Target, methyltransferase like 23: MYVWPCAVVLAQYLWFHRRCLPGKAILEIGAGVSLPGIVAAKCGAEVILSDSSELPHCLEICRKSCQMNDLPQVRVVGLTWGHVSQDLLALPSQDIILASDVFFEPEDFEDILTTVYFLMQKNPKAQLWSTYQVRRLTLCL

Starting binder, a nanobody (VHH): QVQLQESGGGLVQAGGSLRLSCAASGSSISRALMGWYRQAPGKQREFVAISTRKSDGAAGSVKGRFTISRDNAKNTVYLQMNSLEPEDTAVYYCNVLSLLGNYWGQGTQVTVSA

Computed backbone of the complex, before any changes:
């Protein structure tokens, strides 16, 4: 079970809607190899990529992916879900938040939504664009 | 269903301190995103401080002076405001986001005189 199908689907969705992307501020959370964010940047969006600040290797993969795609201007920021950091607080308003298959471990769900909600409070018109692979889940609410 | 009641506002001289409280009822806040926002007359509401179940933070303009904290046993979030300045004058709002919804308090007035 790979995350790639969700990232490809989200990237295809961005491409389909590419005419509305120029000038949009877009943040990808849990970016990994960053396919959706790279497509958005290629379509003219102002993209920031993020992954856990506790995983510097993942952030390096994001940076290398940007370089390999001729996008050296794309910022890569460490944002750990559920944590409040100066980097999180200093982010500009975002129009779209991209989240490819981040809802994988149930114990992460609240932290992901906490981070997304804070970001969306800065811009009430912000949208979350998310893909999710269906798995068996036990929900404790 | 969640209701928020702010208290602790009032009039204080510059350099003074206040502690705001926000008591929640109807649901536990232990896993909720809690925040303080403020709105001065003629301005948009602005972020002040946020508390998650994992960490806390404050806006740069109040960093070092304001501290958010929570007491899960009392279902209450606090904003300790020190070294108050006249530009801190505003209505302060408590915000709670949980899986049950996004809730706002009615606001409490803080007025800082020169």
């Amino acid at each position: 079970m790979y995350v790639w199908p969700c990232a490809v689907v989200l990237a295809q969705y961005l491409w389909f809607h590419r005419r509305c992307l120029p000038g949009k501020a877009i943040l990808e959370i849990g970016a990994g190899v960053s396919l959706p964010g790279i497509v958005a940047a290629k379509c003219g969006a102002e993209v920031i990529l993020s992954d856990s600040s506790e995983l510097p290797h993942c952030l390096e993969i994001c940076r290398k992916s940007c370089q390999m795609n001729d996008l050296p201007q794309v910022r890569v920021v460490g944002l750990t879900w559920g944590h409040v950091s100066q980097d999180l607080l200093a982010l500009p308003s975002q129009d779209i938040i991209l989240a490819s298959d981040v809802f994988f471990e149930p114990e992460d769900f609240e932290d992901i939504l906490t981070t997304v909600y804070f970001l969306m409070q800065k811009n009430p018109k912000a949208q979350l664009w998310s893909t999710y692979q269906v798995r068996r889940l036990t929900l404790c609410l | 269903q969640v209701q928020l009641q702010e208290s602790g506002g009032g009039l204080v001289q510059a350099g003074g301190s206040l502690r705001l409280s926000c008591a929640a009822s109807g649901s536990s806040i232990s896993r909720a995103l809690m925040g303080w926002y403020r709105q001065a007359p003629g301005k948009q509401r602005e972020f002040v401080a946020i508390s998650t179940r994992k960490s806390d933070g404050a806006a740069g303009s109040v960093k070092g002076r304001f501290t958010i904290s929570r007491d899960n046993a009392k279902n209450t979030v606090y904003l300790q405001m020190n070294s108050l300045e006249p530009e801190d004058t505003a209505v302060y709002y408590c915000n709670v986001l949980s899986l049950l919804g996004n809730y706002w308090g009615q606001g409490t007035q803080v007025t800082v005189s020169a």

The site comprised target helix residues L89, E107, F109, E110, D111, L113, T114, Y117, F118 and Q121, together with loop residues G82, H83 and V84. Numbering is sequential along each chain and follows no antibody scheme. Below, residues belong to the binder unless marked as the target's.

In the starting design, CDR2 held the target loop through hydrogen bonds from T52 and S55 to its backbone. R31, R53 and K54 formed salt bridges with the target's acidic pair, E110 and D111. L33 rested on target T114, while F47 and I50 together covered target V84, L89 and F118. From CDR3, L97 and N102 met target Y117, and N95 hydrogen-bonded to target Q121.

All structures and outcomes here were computed predictions, and none was measured in a laboratory. Each trial was compared with the parent sequence, meaning the best design up to that point.

## Trial 1: L100G

Under L100G, the predicted interface became neither stronger nor weaker. Neither leucine nor glycine at this CDR3 position made a lasting contact with the target, so there was apparently little to lose. The substitution was not kept.

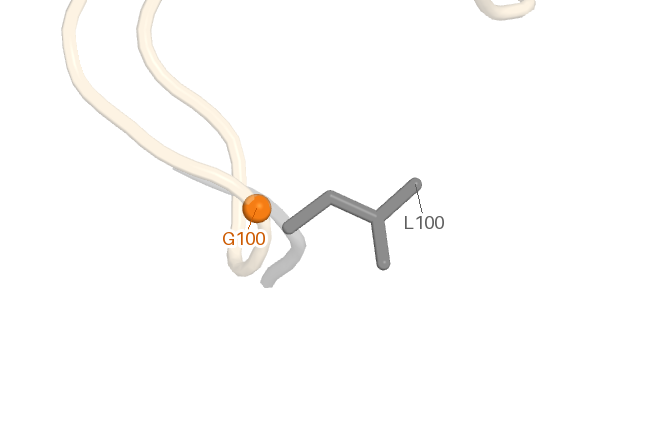
L100G is shown with the old side chain gray and the new one orange; target residues, blue in close-ups, are too distant to appear here. Throughout, dashed lines are the polar contacts of just the one model drawn; the discussion ignores those that don't recur across predictions.

## Trial 2: S55R

The S55R mutant was predicted to bind far less avidly than the parent sequence. Serine had hydrogen-bonded to the backbone of target V84, whereas with arginine the binder could not be placed reliably. A long, charged side chain probably did not fit so close to the target loop. S55 stayed.

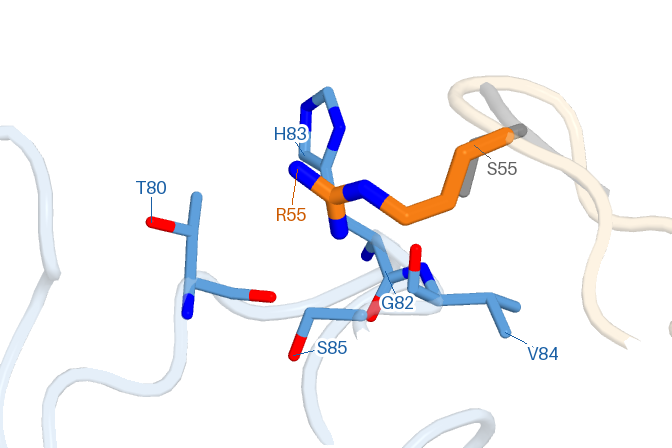
S55R is laid onto the earlier design's pose, beside target G82, H83 and V84.

## Trial 3: G57L

The G57L variant bound worse in the prediction and was dropped. G57 in CDR2 had only grazed target V84 and L89, and the leucine variant had no dependable binding orientation. Although those neighbours are hydrophobic, the position may have needed glycine's small size or backbone freedom.

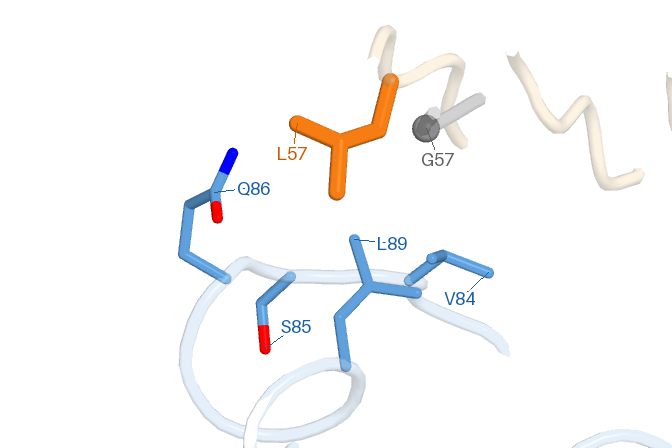
G57L is shown with target V84, S85, Q86 and L89.

## Trial 4: R53E/K54L

With R53E/K54L, predicted affinity was greatly diminished relative to the parent sequence. R53 had formed salt bridges with target E110 and D111, and K54 with target D111. The variant yielded no trustworthy complex. Reversing one positive charge and removing another likely turned attraction into repulsion, though the two effects could not be separated. Neither substitution was kept.

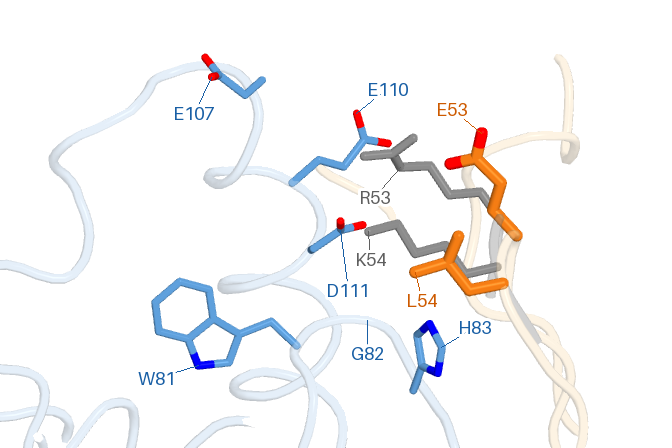
R53E/K54L is shown with target G82, E107, E110 and D111.

## Trial 5: L99Y

In the modelling, L99Y appeared to be neutral. Leucine had no consistent contact with the target in this design, and the larger aromatic side chain found none either. L99 was retained.

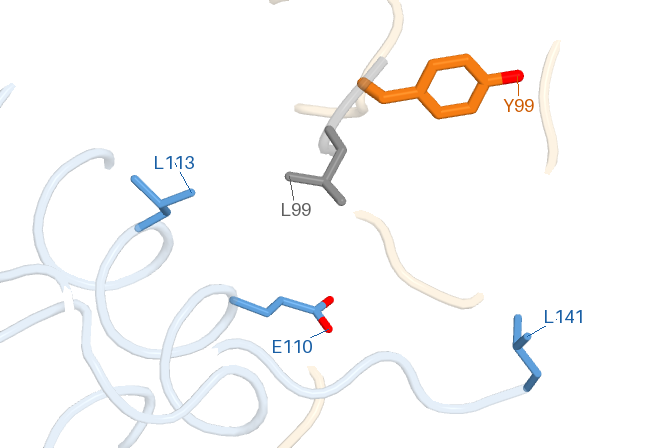
L99Y is shown with target E110, L113 and L141.

## Trial 6: N102D

The prediction placed N102D level with the parent sequence. Asparagine had lain against target Y117 and hydrogen-bonded to it, while aspartate only brushed target Q121. Those original contacts therefore seemed to contribute little. The parent sequence was unchanged.

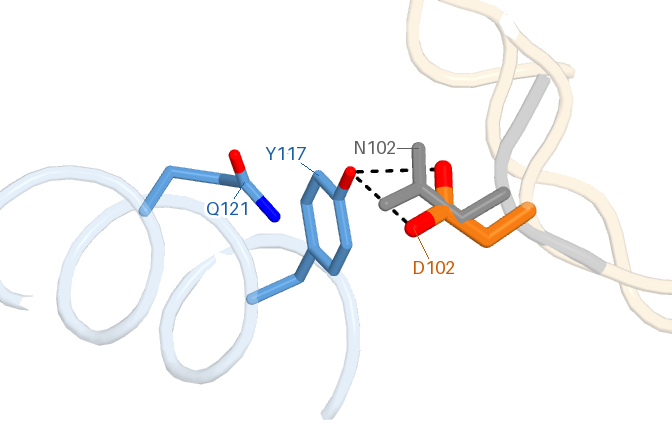
N102D is shown with target Y117 and Q121.

## Trial 7: S98G

Under S98G, the modelled interface became stronger. Serine had made no stable target contact, and glycine only just reached target Y117, so direct contacts did not explain the gain. Glycine permits backbone angles that other residues disfavor, which may have let CDR3 settle better. S98G entered the parent sequence.

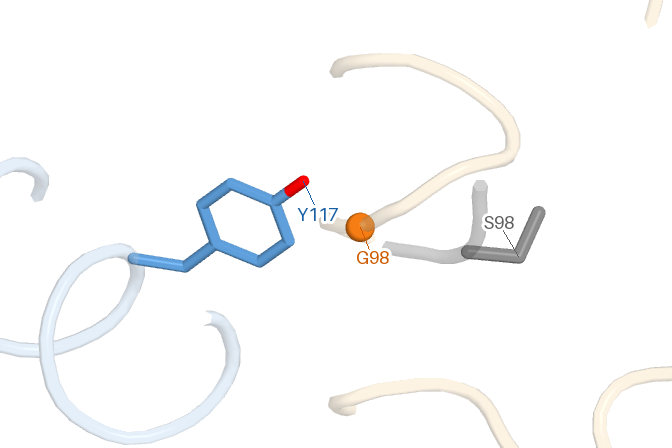
S98G is shown with target Y117.

## Trial 8: R53H/N102A

The R53H/N102A mutant was expected to bind less avidly than the parent sequence. Arginine's salt bridges to target E110 and D111 gave way to faint contacts from histidine, which is shorter and mostly uncharged. Position 102 skimmed target Q121 both before and after. Elsewhere, L33 gained contact with target T114, but N95 lost its hydrogen bond to target Q121. The lost polar interactions plausibly mattered, although neither substitution was tested alone. The pair was discarded.

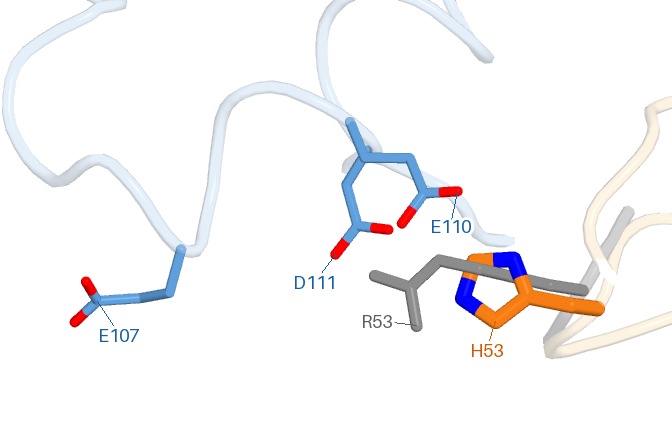
R53H is shown with target E107, E110 and D111.

## Trial 9: G57V/N102K

The G57V/N102K variant was computed to bind worse. Valine packed against target V84 and L89, which glycine had hardly reached, and position 102 remained at the fringe of target Q121. L33 traded target Y117 and F118 for T114, S55 gained target H83, and R53 lost its packing on target E110. The new valine contacts may have come at the price of shifting the rest of the interface, but the lysine could also have contributed. Neither was carried forward.

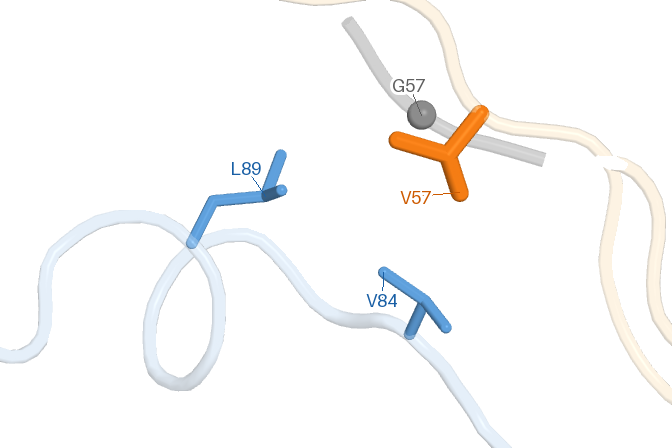
G57V is shown with target V84 and L89.

## Trial 10: R53H/L97M

With R53H/L97M, predicted affinity stayed about that of the parent sequence. Histidine again lacked the salt bridges, but this time it lay against target E110 and hydrogen-bonded to target D111. Methionine kept leucine's contacts with target Y117 and Q121 and added target M120, while I50 reached target L89. These gains may have offset the lost charge pairing. The parent sequence stood.

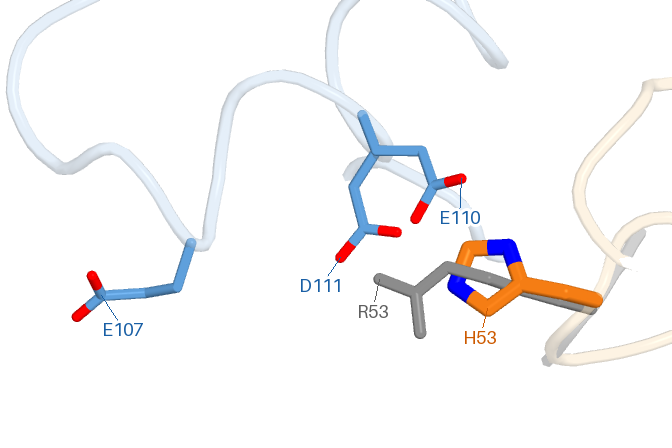
R53H is shown beside target E107, E110 and D111.

## Trial 11: K54R

In the modelling, K54R appeared to boost binding. Arginine preserved lysine's packing and salt bridge with target D111 and also lay against target G82 and H83. Its broad, flat guanidinium group probably let one side chain serve both the acidic helix and the loop. L33 also gained target T114, and I50 gained target L89. K54R joined S98G in the parent sequence.

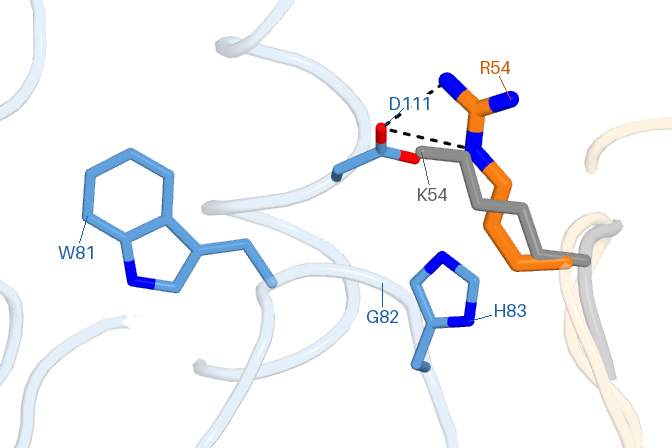
K54R is shown with target W81, G82, H83 and D111.

## Trial 12: S55F

The prediction placed S55F far below the parent sequence. Phenylalanine lacks the hydroxyl with which serine could bond to the backbone of target V84, and no reliable complex emerged. As with arginine, bulk next to the target loop was a likely cause. S55 was retained.

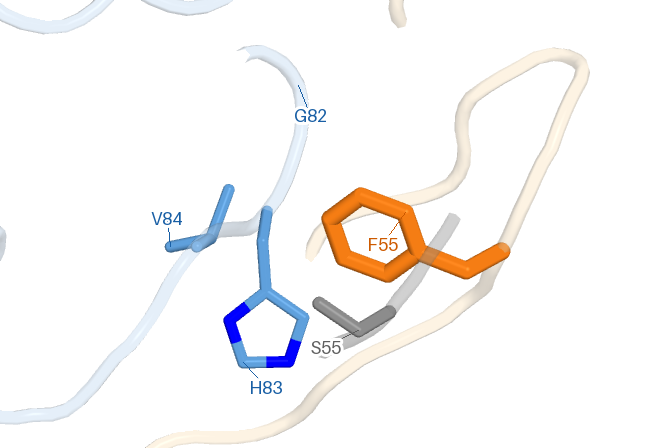
S55F is shown with target G82, H83 and V84.

## Trial 13: S55T/L97W

Under S55T/L97W, the predicted interface became weaker. Threonine kept the hydrogen bond to the backbone of target V84 and added contact with target H83. Tryptophan kept target Y117 and Q121 and added target M120, and T52 gained packing on target G82. The contacts thus did not account for the decline, and neither substitution could be singled out. Both were dropped.

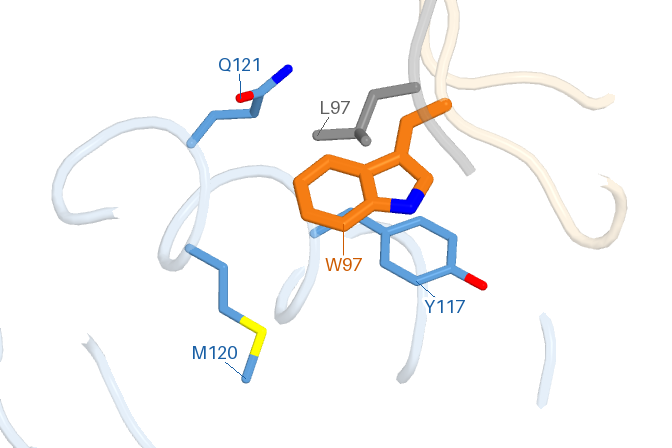
L97W is shown with target Y117, M120 and Q121.

## Trial 14: G98S

The G98S mutant was predicted to bind less avidly than the parent sequence. Restoring serine removed the glancing contact with target Y117. Packing was also lost between R31 and target E110, L33 and target F118, and I50 and target L89. This reversal agreed with trial 7 and suggested that glycine acted indirectly, through the seating of other residues. G98 stayed.

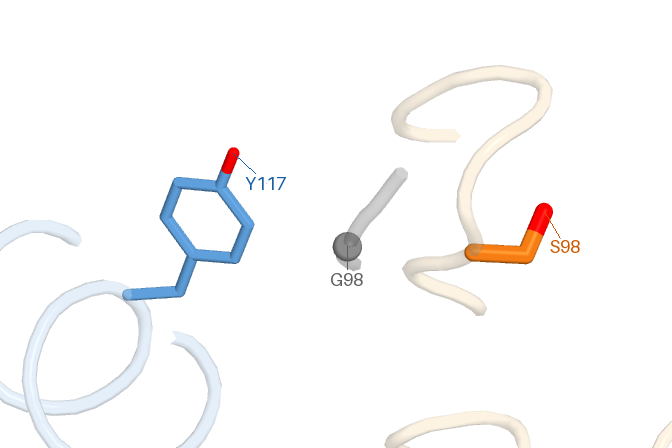
G98S is shown with target Y117.

## Trial 15: N95I

The N95I variant bound worse in the prediction. Asparagine had hydrogen-bonded to target Q121, whereas isoleucine, whose side chain cannot form such a bond, scarcely met it. I50 also lost target L89. A polar partner seemed to suit the target's glutamine better, and N95 was kept.

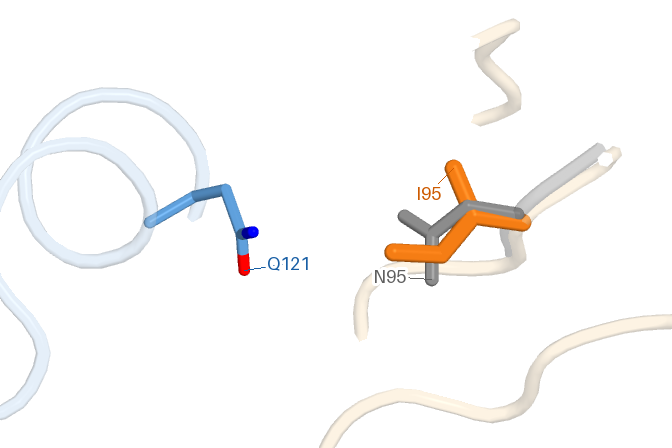
N95I is shown with target Q121.

## Trial 16: L33A/L97F

With L33A/L97F, predicted affinity improved over the parent sequence. L33 had covered target T114, Y117 and F118, of which alanine kept only T114. Meanwhile position 97 moved from target Y117 and Q121 onto the very patch that L33 had covered. The smaller CDR1 residue probably made room for the CDR3 ring to meet the target's aromatic side chains, although neither substitution was tried alone.

Nearby, R53 gained a hydrogen bond to the backbone of target E107, and L99 packed against target E110 and bonded to it through its own backbone. R31 lost its salt bridge and packing with target E110, and I50 lost target L89. Both substitutions entered the parent sequence.

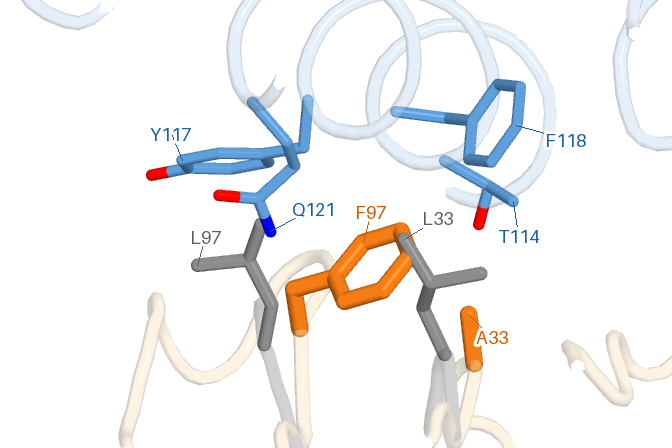
L33A/L97F is shown with target T114, Y117, F118 and Q121.

## Trial 17: T52S/S55H

In the modelling, T52S/S55H appeared to compromise binding severely. S52 kept the hydrogen bond to the backbone of target G82 but, lacking threonine's methyl group, no longer touched target T114. H55 leaned on target H83 in place of serine's bond to target V84. Also lost were the packing of I50 on target F118 and of R53 on target E110, and the bond from N95 to target Q121. Together the substitutions probably loosened the hold of CDR2, and neither was kept.

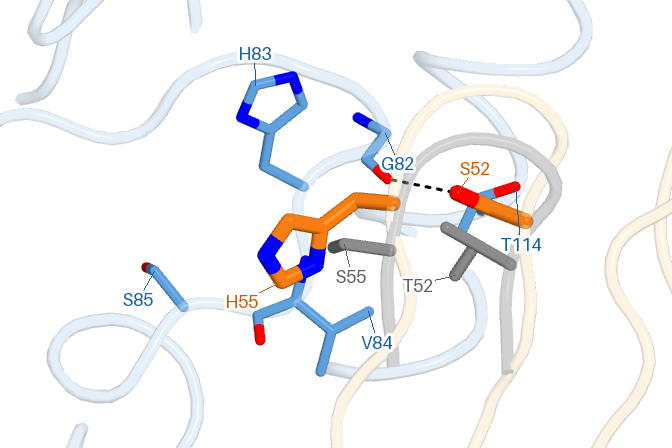
T52S/S55H is shown with target G82, H83, V84 and T114.

## Trial 18: T52S/N95V

The prediction placed T52S/N95V far below the parent sequence. S52 again held target G82 but lost target T114, and valine gave up the hydrogen bond to target Q121 without replacing it. F97 came away from target T114 and F118, and R53 stopped packing on target E110. Two large declines involving T52S hinted that the methyl group mattered, but each also involved a second substitution that removed a hydrogen bond. The pair was discarded.

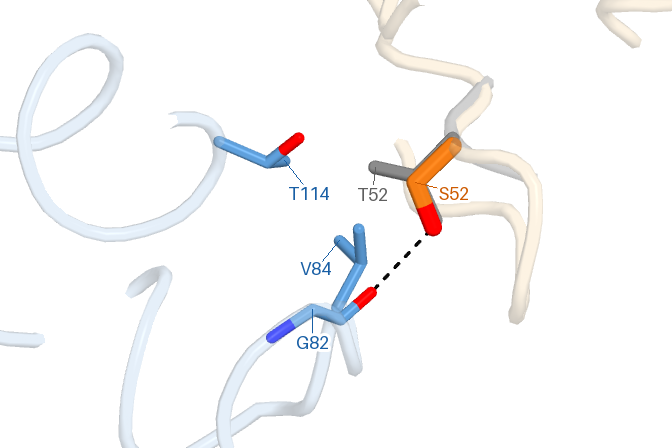
T52S is shown with target G82, V84 and T114.

## The resulting design

The best design carried L33A/K54R/L97F/S98G. It was predicted to bind far better than the starting nanobody, with moderate confidence in the modelled interface.

Final sequence: QVQLQESGGGLVQAGGSLRLSCAASGSSISRAAMGWYRQAPGKQREFVAISTRRSDGAAGSVKGRFTISRDNAKNTVYLQMNSLEPEDTAVYYCNVFGLLGNYWGQGTQVTVSA

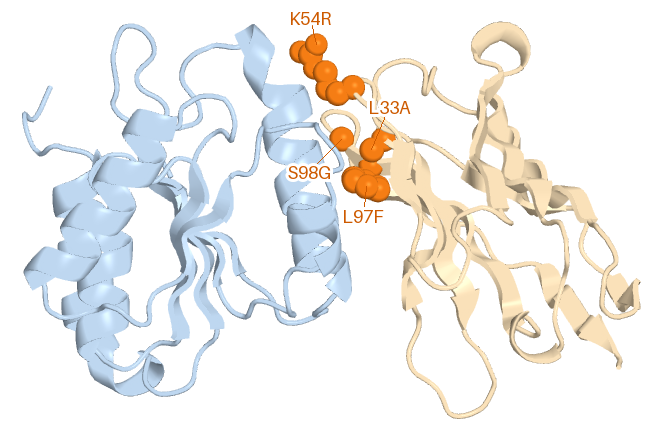
The whole final complex is shown with the target pale blue, the binder pale orange and the side chains that differ from the start as orange spheres.

## What this target wanted from a binder

At the target's loop and acidic patch, the predictions favored small hydroxyl side chains flanking positive ones. T52 and S55 bonded to the backbone of target G82 and V84, while R53 and R54 paired with target D111. Arginine was preferred to lysine at 54, and histidine at 53 was tolerated in only one of two pairings.

On the target's hydrophobic surface, the predictions favored F97 combined with a small A33, placing an aromatic ring against target T114, Y117 and F118. F47 and I50, which were never varied, covered the adjoining surface. A hydrogen-bonding asparagine was preferred at 95, opposite target Q121, and glycine at 98. Single substitutions at 99, 100 and 102 made little difference in the starting design, although L99 later packed on target F109, E110 and L113.

The predictions disfavored bulky residues at 55, stripping the positive charge from 53 and 54 together, and the variants with branched hydrophobic residues at 57 or 95 or with serine at 52. Added contacts alone did not ensure better predicted binding: the favored designs improved the fit while keeping the hydrogen bonds to the target loop and the charge pairing with target D111.